# A nanobody against an arthropod protein kinase domain

A surface that mixes charged and nonpolar groups poses a problem of compensation: a binder must displace water from it and make up for every polar interaction lost along the way. The site studied here, on a protein kinase domain-containing protein from Arthropoda, was such a surface, formed by a helix with its neighboring strands and loops.

Target sequence: MIYVDETDPIDENEEPPFQPRNVHVKKTNPTVEYTLGEELGRGKFGVVRLCFEKKSKKKLAAKFIKTISSQDRKDVEREVEIMCALQHPRLLQLYDAFDDGKNQMCLIMEW

Starting nanobody: QVQLVESGGGLVQAGGSLRLSCAASGSTSDIVLMGWYRQAPGKQRDFLAVILNKYTTNYADSVKGRFTISRDNAKNTAYLQMNSLKVEDTAVYYCAAISRTEGGKEYWGQGTQVTVSS

Predicted structure:
């Protein structure tokens, strides 16, 4: 039979509901929990490196973001909050986050 | 409710540049993502770029290095800077936005035509 009613968005189809991680910014260095590897990319605001979670050996990406000002930190903290609740097929999923008080923050992402 | 209006399209020679704008109005404080797509005649809509903020963007391989997405949250506007345009870039360009409310509802503009002549 023809299914005529349609209100769906373009992307579907992972199993609903998705399971966002409950990520909070940790005040430690990411190397406590992750082994860092080769640089995967570099941009204006930071660098992305390969990394592995020590407990699980899970392959992940570590995005290091320059946070020179307190406003930079607030902006990145806001991103963490948004990404915990957001699943989008064109964005990597947030896995973990770190701010050890230096001039950078680290976001761990699934790929 | 969010409304999106694209502007900046038009006719341009190959090798040239255009900057598209997408102005959002309405409940704009709930917008978390903005993005650009395009659709050429007879083809499916293609993803081009998406932006969360200046730290977090993604691009289709076909436009990396030529197109740059940016966002001005004070103006609730997303931009697509398109350089080194090719005839193959001819399409209707659509802006999209995702709101954190209403279950992550997607909003789309009506599109703006870009025509690249040889």
């Amino acid at each position: 039979m023809i299914y005529v009613d349609e209100t769906d968005p373009i992307d579907e189809n992972e199993e609903p509901p998705f399971q966002p991680r409950n990520v909070h910014v940790k005040k430690t260095n990411p190397t406590v929990e992750y082994t860092l590897g080769e640089e995967l990319g570099r941009g204006k605001f930071g660098v992305v490196r390969l990394c592995f979670e020590k407990k699980s050996k899970k392959k992940l990406a570590a995005k290091f973001i320059k946070t020179i000002s307190s406003q930079d930190r607030k902006d990145v903290e806001r991103e963490v909050e948004i990404m915990c609740a957001l699943q989008h097929p064109r964005l990597l999923q947030l896995y973990d986050a770190f701010d050890d008080g230096k001039n950078q923050m680290c976001l761990i992402m699934e790929w | 409710q969010v409304q999106l209006v694209e502007s900046g399209g038009g006719l341009v020679q190959a090798g040239g540049s255009l900057r598209l704008s997408c102005a959002a109005s309405g409940s704009t404080s709930d917008i978390v993502l903005m993005g650009w797509y395009r659709q050429a005649p007879g083809k499916q809509r293609d993803f081009l770029a998406v932006i969360l903020n200046k730290y977090t963007t993604n691009y289709a391989d076909s436009v990396k290095g030529r197109f740059t997405i940016s966002r001005d949250n004070a103006k609730n506007t997303a931009y697509l800077q398109m350089n080194s345009l090719k005839v193959e870039d001819t399409a209707v360009y659509y802006c999209a936005a995702i709101s954190r409310t209403e279950g992550g509802k997607e909003y789309w503009g009506q599109g703006t035509q870009v025509t690249v002549s040889s």

Residues are numbered sequentially along each chain, not by an antibody scheme. The nanobody's second binding loop, CDR2, lay against the helix around target Glu79. CDR1, CDR3 and part of the framework met the helix and the loop that follows it.

Each step made one or more swaps in the working design, the best one found up to that point. All structures and binding effects described here came from computation, not from experiment.

## 1. Asn53Met

In CDR2, Asn53 had formed a hydrogen bond with target Glu79. With methionine in its place, the modelled interface improved greatly, and the swap entered the working design. Met53 rested against target Glu79 and Ile82. A flexible nonpolar chain probably gained more by covering this part of the helix than the amide had from a bond that water could also supply.

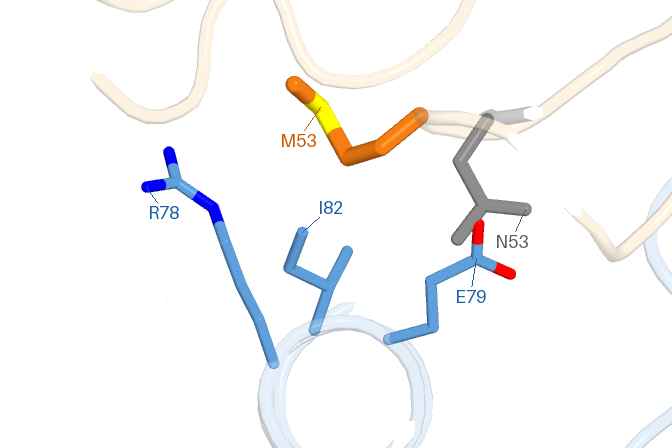
Asn53Met beside target Arg78, Glu79 and Ile82, with the old side chain in gray, the new one in orange and target residues in blue. Here and below, any dashes link polar atoms that lie close in one sampled model; the description keeps to bonds found in a majority of the models.

## 2. Gly103Asp

Gly103 of CDR3, which only grazed target Ile2, became aspartate. The modelled interface was essentially unchanged, and the swap was not kept. Asp103 found no lasting partner, and a salt bridge that appeared between binder Arg100 and target Glu81 brought no evident benefit.

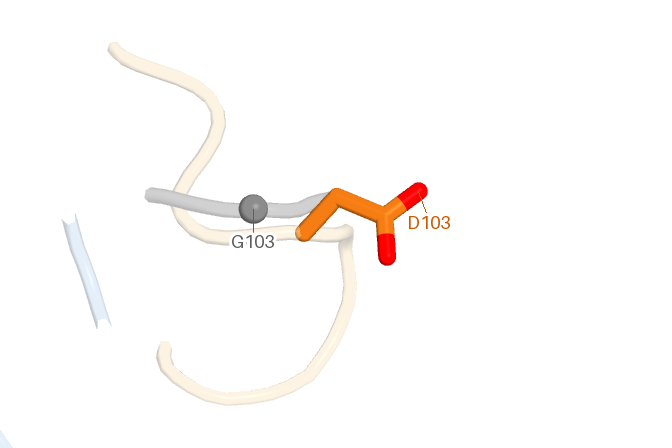
Gly103Asp, with no target residue near enough to be drawn.

## 3. Lys54Arg/Arg100Ile/Gly104Pro

Lys54 in CDR2 had lain against target Phe45 and formed a salt bridge with Asp75. In CDR3, Arg100 had sat near the like charge of target Arg78, and Gly104 had brushed target Ile2 and Val4. Together the swaps made the modelled interface deteriorate, and they were dropped.

Arg54 paired with target Asp72 and Asp75 but left Phe45, Ile100 scarcely reached target Arg78, and Pro104 met target Leu86. Losing the aromatic contact may have mattered, but no single swap could be blamed.

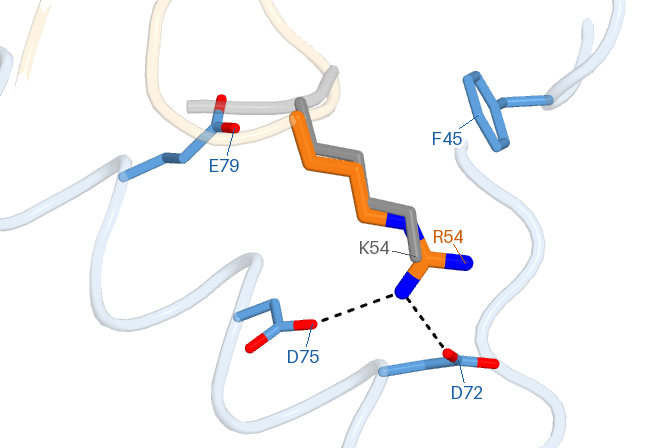
Lys54Arg with target Phe45, Asp72, Asp75 and Glu79.

## 4. Leu33Ile

Leu33 of CDR1, in contact with target Leu86, His88 and Leu91, was exchanged for its isomer. This made little difference to the modelled interface, so leucine stayed. Ile33 held His88 and Leu91 but not Leu86, while binder Val50 gained contact with target Leu91. The patch seemed to tolerate different branching in a hydrophobic side chain of the same size.

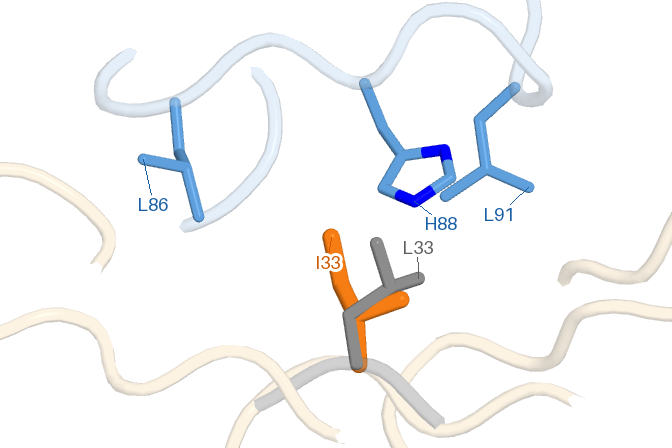
Leu33Ile with target Leu86, His88 and Leu91.

## 5. Lys54Gly/Tyr55Gln/Thr56Tyr

Three consecutive CDR2 residues changed. Lys54 had engaged target Phe45 and Asp75, Tyr55 had nestled among target Phe45, Ile65, Asp75, Val76 and Glu79, and Thr56 had hydrogen-bonded to target Glu79. The modelled interface deteriorated severely, and the working design stood.

The variant could not be placed reliably, so its contacts were unknown. Removing a positive charge and an aromatic ring together plausibly unseated the loop, although the three effects could not be separated.

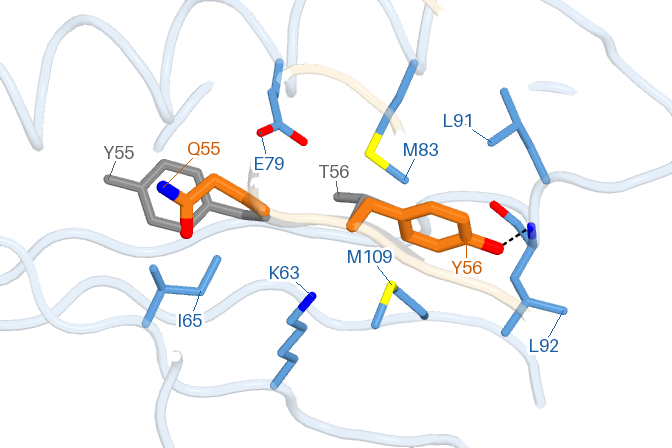
Tyr55Gln and Thr56Tyr with target Lys63, Ile65, Glu79, Met83, Leu91, Leu92 and Met109.

## 6. Leu33Arg

Arginine replaced the CDR1 leucine that covered target Leu86, His88 and Leu91. A large deterioration of the modelled interface followed, and the swap was discarded. The nanobody shifted, with Arg33 touching only His88. Binder Ile98 lost target His88, and binder Val50 moved from target Arg90 to Leu91. A long, charged side chain was probably too costly to dehydrate beside the target's two leucines.

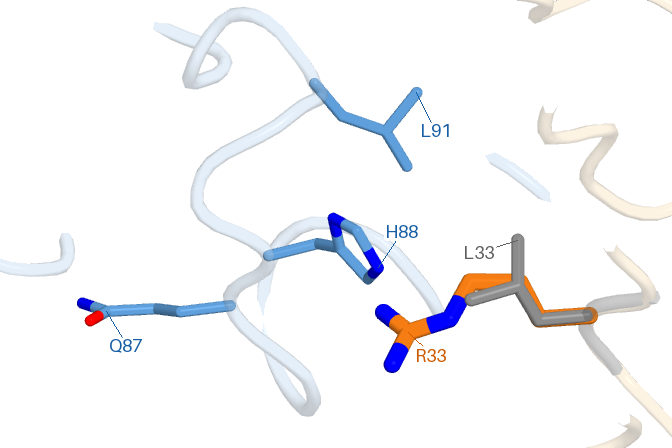
Leu33Arg with target Gln87, His88 and Leu91, the earlier binder overlaid on the variant's pose.

## 7. Val50Gln

Val50 in CDR2 had leaned on target Arg90. With glutamine there, the modelled interface deteriorated, and valine was retained. Gln50 hydrogen-bonded to the backbone of Arg90, and the nanobody moved, bringing its Leu33 and Tyr37 against that arginine. Meanwhile binder Leu33 lost target Leu86 and His88, and binder Phe47 lost Arg90. The new polar bonds apparently did not repay the disturbed packing.

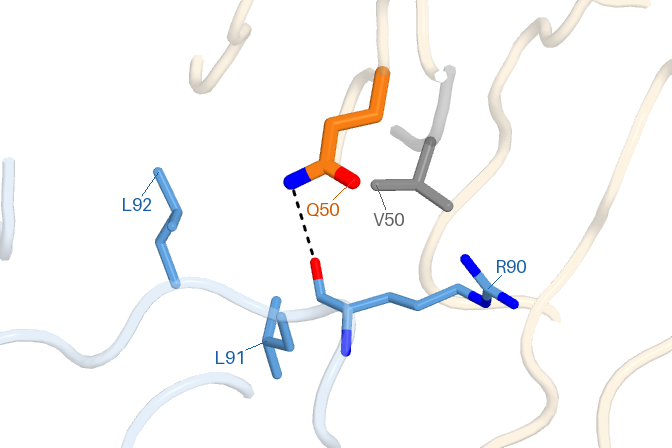
Val50Gln with target Arg90, Leu91 and Leu92.

## 8. Tyr55Arg

Tyr55 of CDR2 became arginine. Its ring had sat among target Phe45, Ile65, Asp75, Val76 and Glu79, and its backbone had bonded to target Lys63 and Glu79. The modelled interface deteriorated sharply, and the swap was rejected. No trustworthy arrangement of the complex emerged. Despite the acidic groups nearby, this pocket seemed to need the broad nonpolar face of a ring.

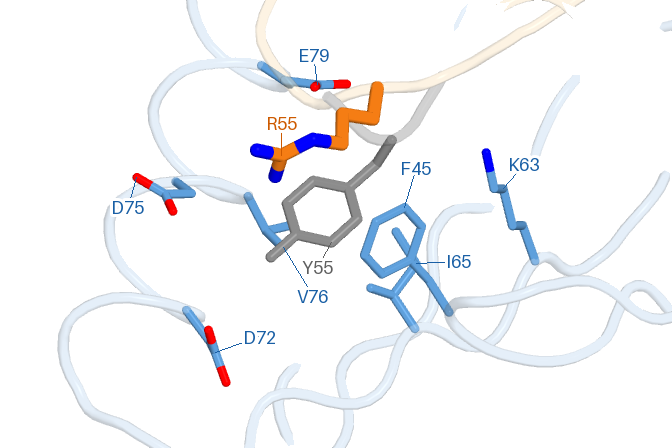
Tyr55Arg overlaid on the earlier design's pose, with target Phe45, Lys63, Ile65, Asp72, Asp75, Val76 and Glu79.

## 9. Lys54Gly

This swap removed only the CDR2 side chain that touched target Phe45 and paired with Asp75. The result was a steep deterioration of the modelled interface, and lysine stayed. Gly54 made only glancing contact with target Phe45 and Glu79, and binder Leu33 lost target Leu86. Lost packing, lost charge pairing and a looser backbone could all have contributed. This swap alone might have accounted for the outcome of step 5.

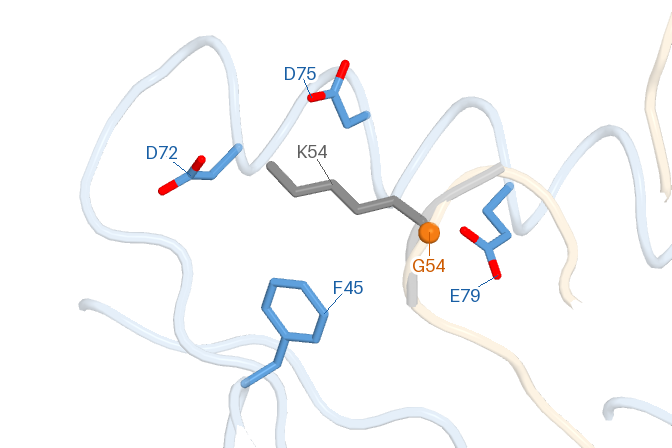
Lys54Gly with target Phe45, Asp72, Asp75 and Glu79.

## 10. Thr56Ile

Thr56 in CDR2, bonded to target Glu79 through both hydroxyl and backbone, became isoleucine. The modelled interface held level, and the working design remained as it was. Ile56 kept the backbone bond and touched target Lys63, Met83 and Leu107. The hydroxyl thus appeared replaceable, with nonpolar contact perhaps offsetting its loss.

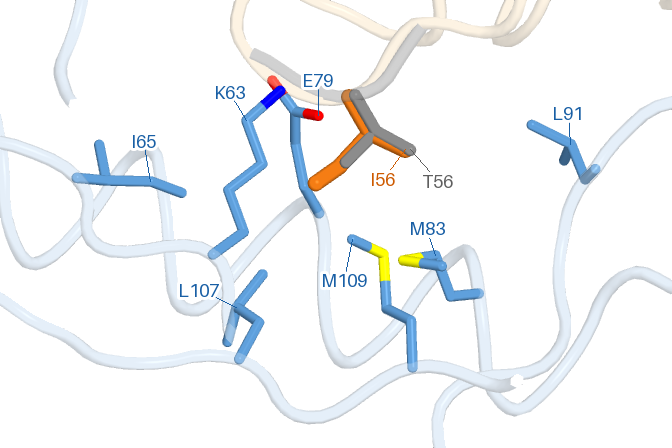
Thr56Ile with target Lys63, Ile65, Glu79, Met83, Leu91, Leu107 and Met109.

## 11. Leu33Asn/Thr56Ala/Gly104Phe

Each binding loop received a swap. Leu33 had covered target Leu86, His88 and Leu91, Thr56 had bonded to target Glu79, and Gly104 had skimmed target Ile2 and Val4. The modelled interface deteriorated greatly, and none was kept. Without a dependable pose, the cause remained open. A polar residue at position 33 was one suspect, given step 6, but the other swaps had not been tried alone.

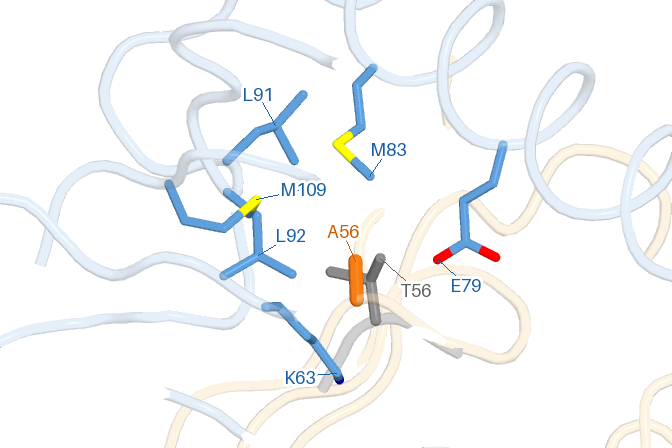
Thr56Ala with target Lys63, Glu79, Met83, Leu91, Leu92 and Met109.

## 12. Gly103Val

Valine replaced the CDR3 glycine that lay just within reach of target Ile2. The modelled interface neither improved nor deteriorated appreciably, and glycine remained. Val103 made no persistent contact, although binder Thr56 now touched target Met83 and binder Glu106 hydrogen-bonded to target His88. Like step 2, this suggested that position 103 lay outside the functional interface.

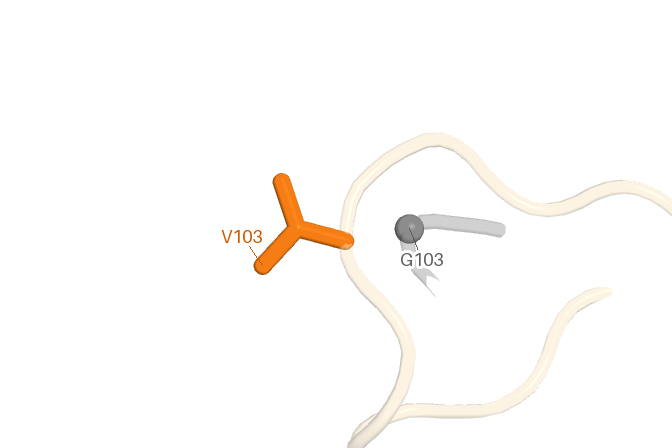
Gly103Val, with no target residue within drawing distance.

## 13. Lys54Met

Methionine, similar in length but uncharged, replaced the CDR2 lysine that engaged target Phe45 and Asp75. The modelled interface deteriorated heavily, and the swap was set aside. Met54 preserved the Phe45 contact and the backbone bond to target Glu79, but the salt bridge was gone.

Elsewhere, binder Met53 lost its packing against Glu79, binder Arg100 paired with target Glu81, and binder Glu106 approached the like charge of target Glu6. Taken with step 9, the result pointed to the positive charge as the likely essential feature of Lys54.

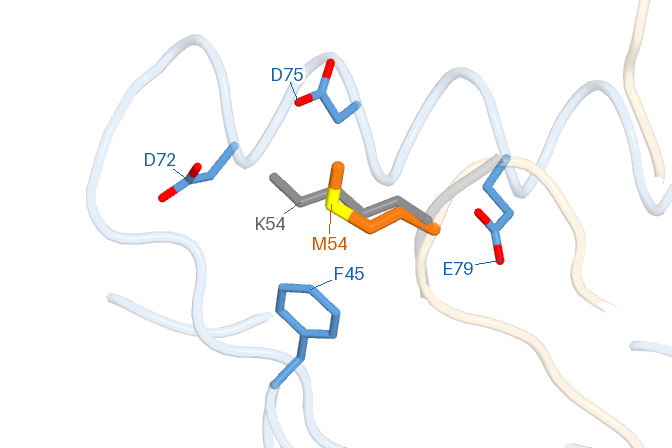
Lys54Met with target Phe45, Asp72, Asp75 and Glu79.

## 14. Tyr55Phe/Thr56Tyr/Gly104Ile

In CDR2, Tyr55 had occupied the pocket beside target Phe45, and Thr56 had bonded to target Glu79. In CDR3, Gly104 had lightly touched target Ile2 and Val4. The modelled interface improved, and all three swaps joined Met53 in the working design.

Phe55 kept all of tyrosine's contacts, suggesting that the hydroxyl was dispensable. Tyr56 retained the backbone bond to Glu79, lay against target Met83, Leu91 and Met109, and hydrogen-bonded to the backbone of target Arg90 and Leu92. Ile104 reached target Leu86. Binder Met53 and Lys54 gained packing against target Arg78 and Asp75, respectively, and binder Arg100 paired with target Glu81.

Tyrosine suits a nonpolar recess edged by backbone groups, so Tyr56 was a plausible contributor. It was not isolated, however, and it had not rescued the variant in step 5, which lacked the neighboring lysine and ring.

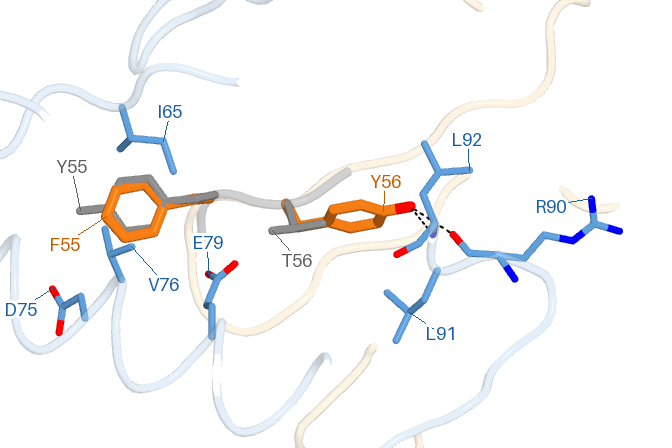
Tyr55Phe and Thr56Tyr with target Ile65, Asp75, Val76, Glu79, Arg90, Leu91 and Leu92.

## 15. Met53Leu/Tyr56Thr/Arg100Ile

On the binder, Met53 had covered target Arg78, Glu79 and Ile82, Tyr56 had filled the recess by target Met83, and Arg100 had lain near target Arg78 while pairing with Glu81. Replacing all three caused the modelled interface to deteriorate, so the working design was left alone.

Leu53 kept methionine's partners, Thr56 bonded only to Glu79, and Ile100 hardly met Arg78. Binder Asn58 gained packing against target Arg90, but binder Lys54 lost target Asp75 and binder Leu33 lost target Leu86. Emptying the recess was a likely cost, though the lost salt bridges may have mattered too.

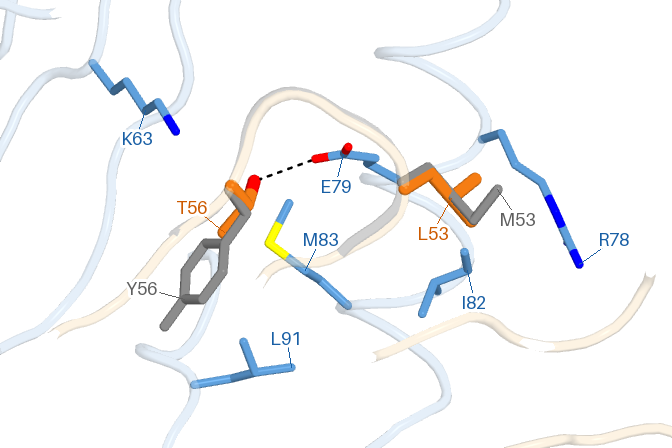
Tyr56Thr and Met53Leu with target Lys63, Arg78, Glu79, Ile82, Met83 and Leu91, the earlier binder overlaid on the variant's pose.

## 16. Ile104Val

Ile104 of CDR3, resting on target Leu86, was shortened by one carbon. The modelled interface stayed much the same, and isoleucine was kept. Val104 only just reached Leu86, and binder Met53 lost contact with target Arg78. Close packing at position 104 therefore seemed to add little, which pointed toward the CDR2 swaps as the source of the gain in step 14.

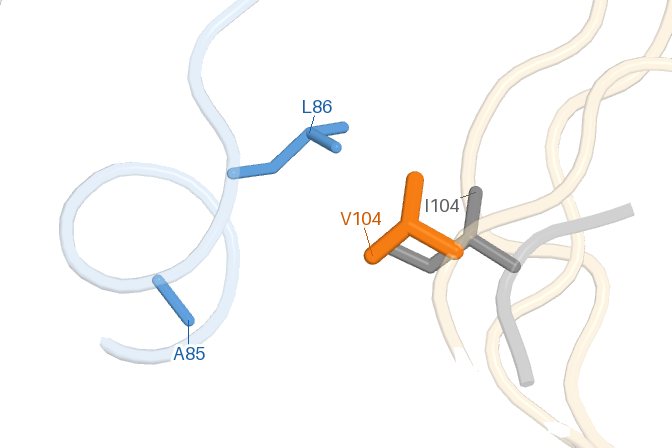
Ile104Val with target Ala85 and Leu86.

## The final design and what this target favored

The best design was that of step 14, carrying Asn53Met/Tyr55Phe/Thr56Tyr/Gly104Ile. Its modelled interface was greatly improved over the starting one and was predicted with confidence.

Final nanobody: QVQLVESGGGLVQAGGSLRLSCAASGSTSDIVLMGWYRQAPGKQRDFLAVILMKFYTNYADSVKGRFTISRDNAKNTAYLQMNSLKVEDTAVYYCAAISRTEGIKEYWGQGTQVTVSS

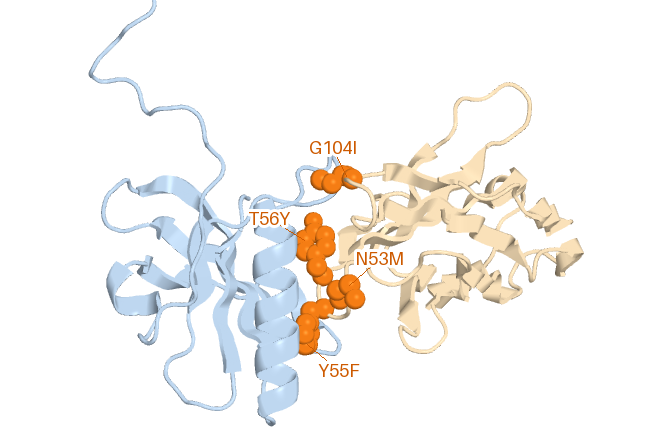
The whole final complex, with the target in pale blue, the binder in pale orange and the side chains that differ from the start as orange spheres.

The predictions favored an interface carried by binder positions 53 to 56, whose backbone groups converged on target Glu79. They preferred nonpolar methionine at 53 against the helix, lysine at 54 beside target Phe45, Asp72 and Asp75, and an aromatic ring at 55. With those in place, tyrosine at 56 appeared to suit the recess around target Met83, Leu91 and Met109.

Supporting contacts favored leucine or isoleucine at binder position 33 and valine at 50. The swaps at 103 and the shortening at 104 mattered little, while the value of binder Arg100 was never isolated. The predictions argued against removing the charge at 54, replacing the ring at 55 with a polar or charged chain, putting a charge at 33, and trading packing at 50 for a hydrogen bond.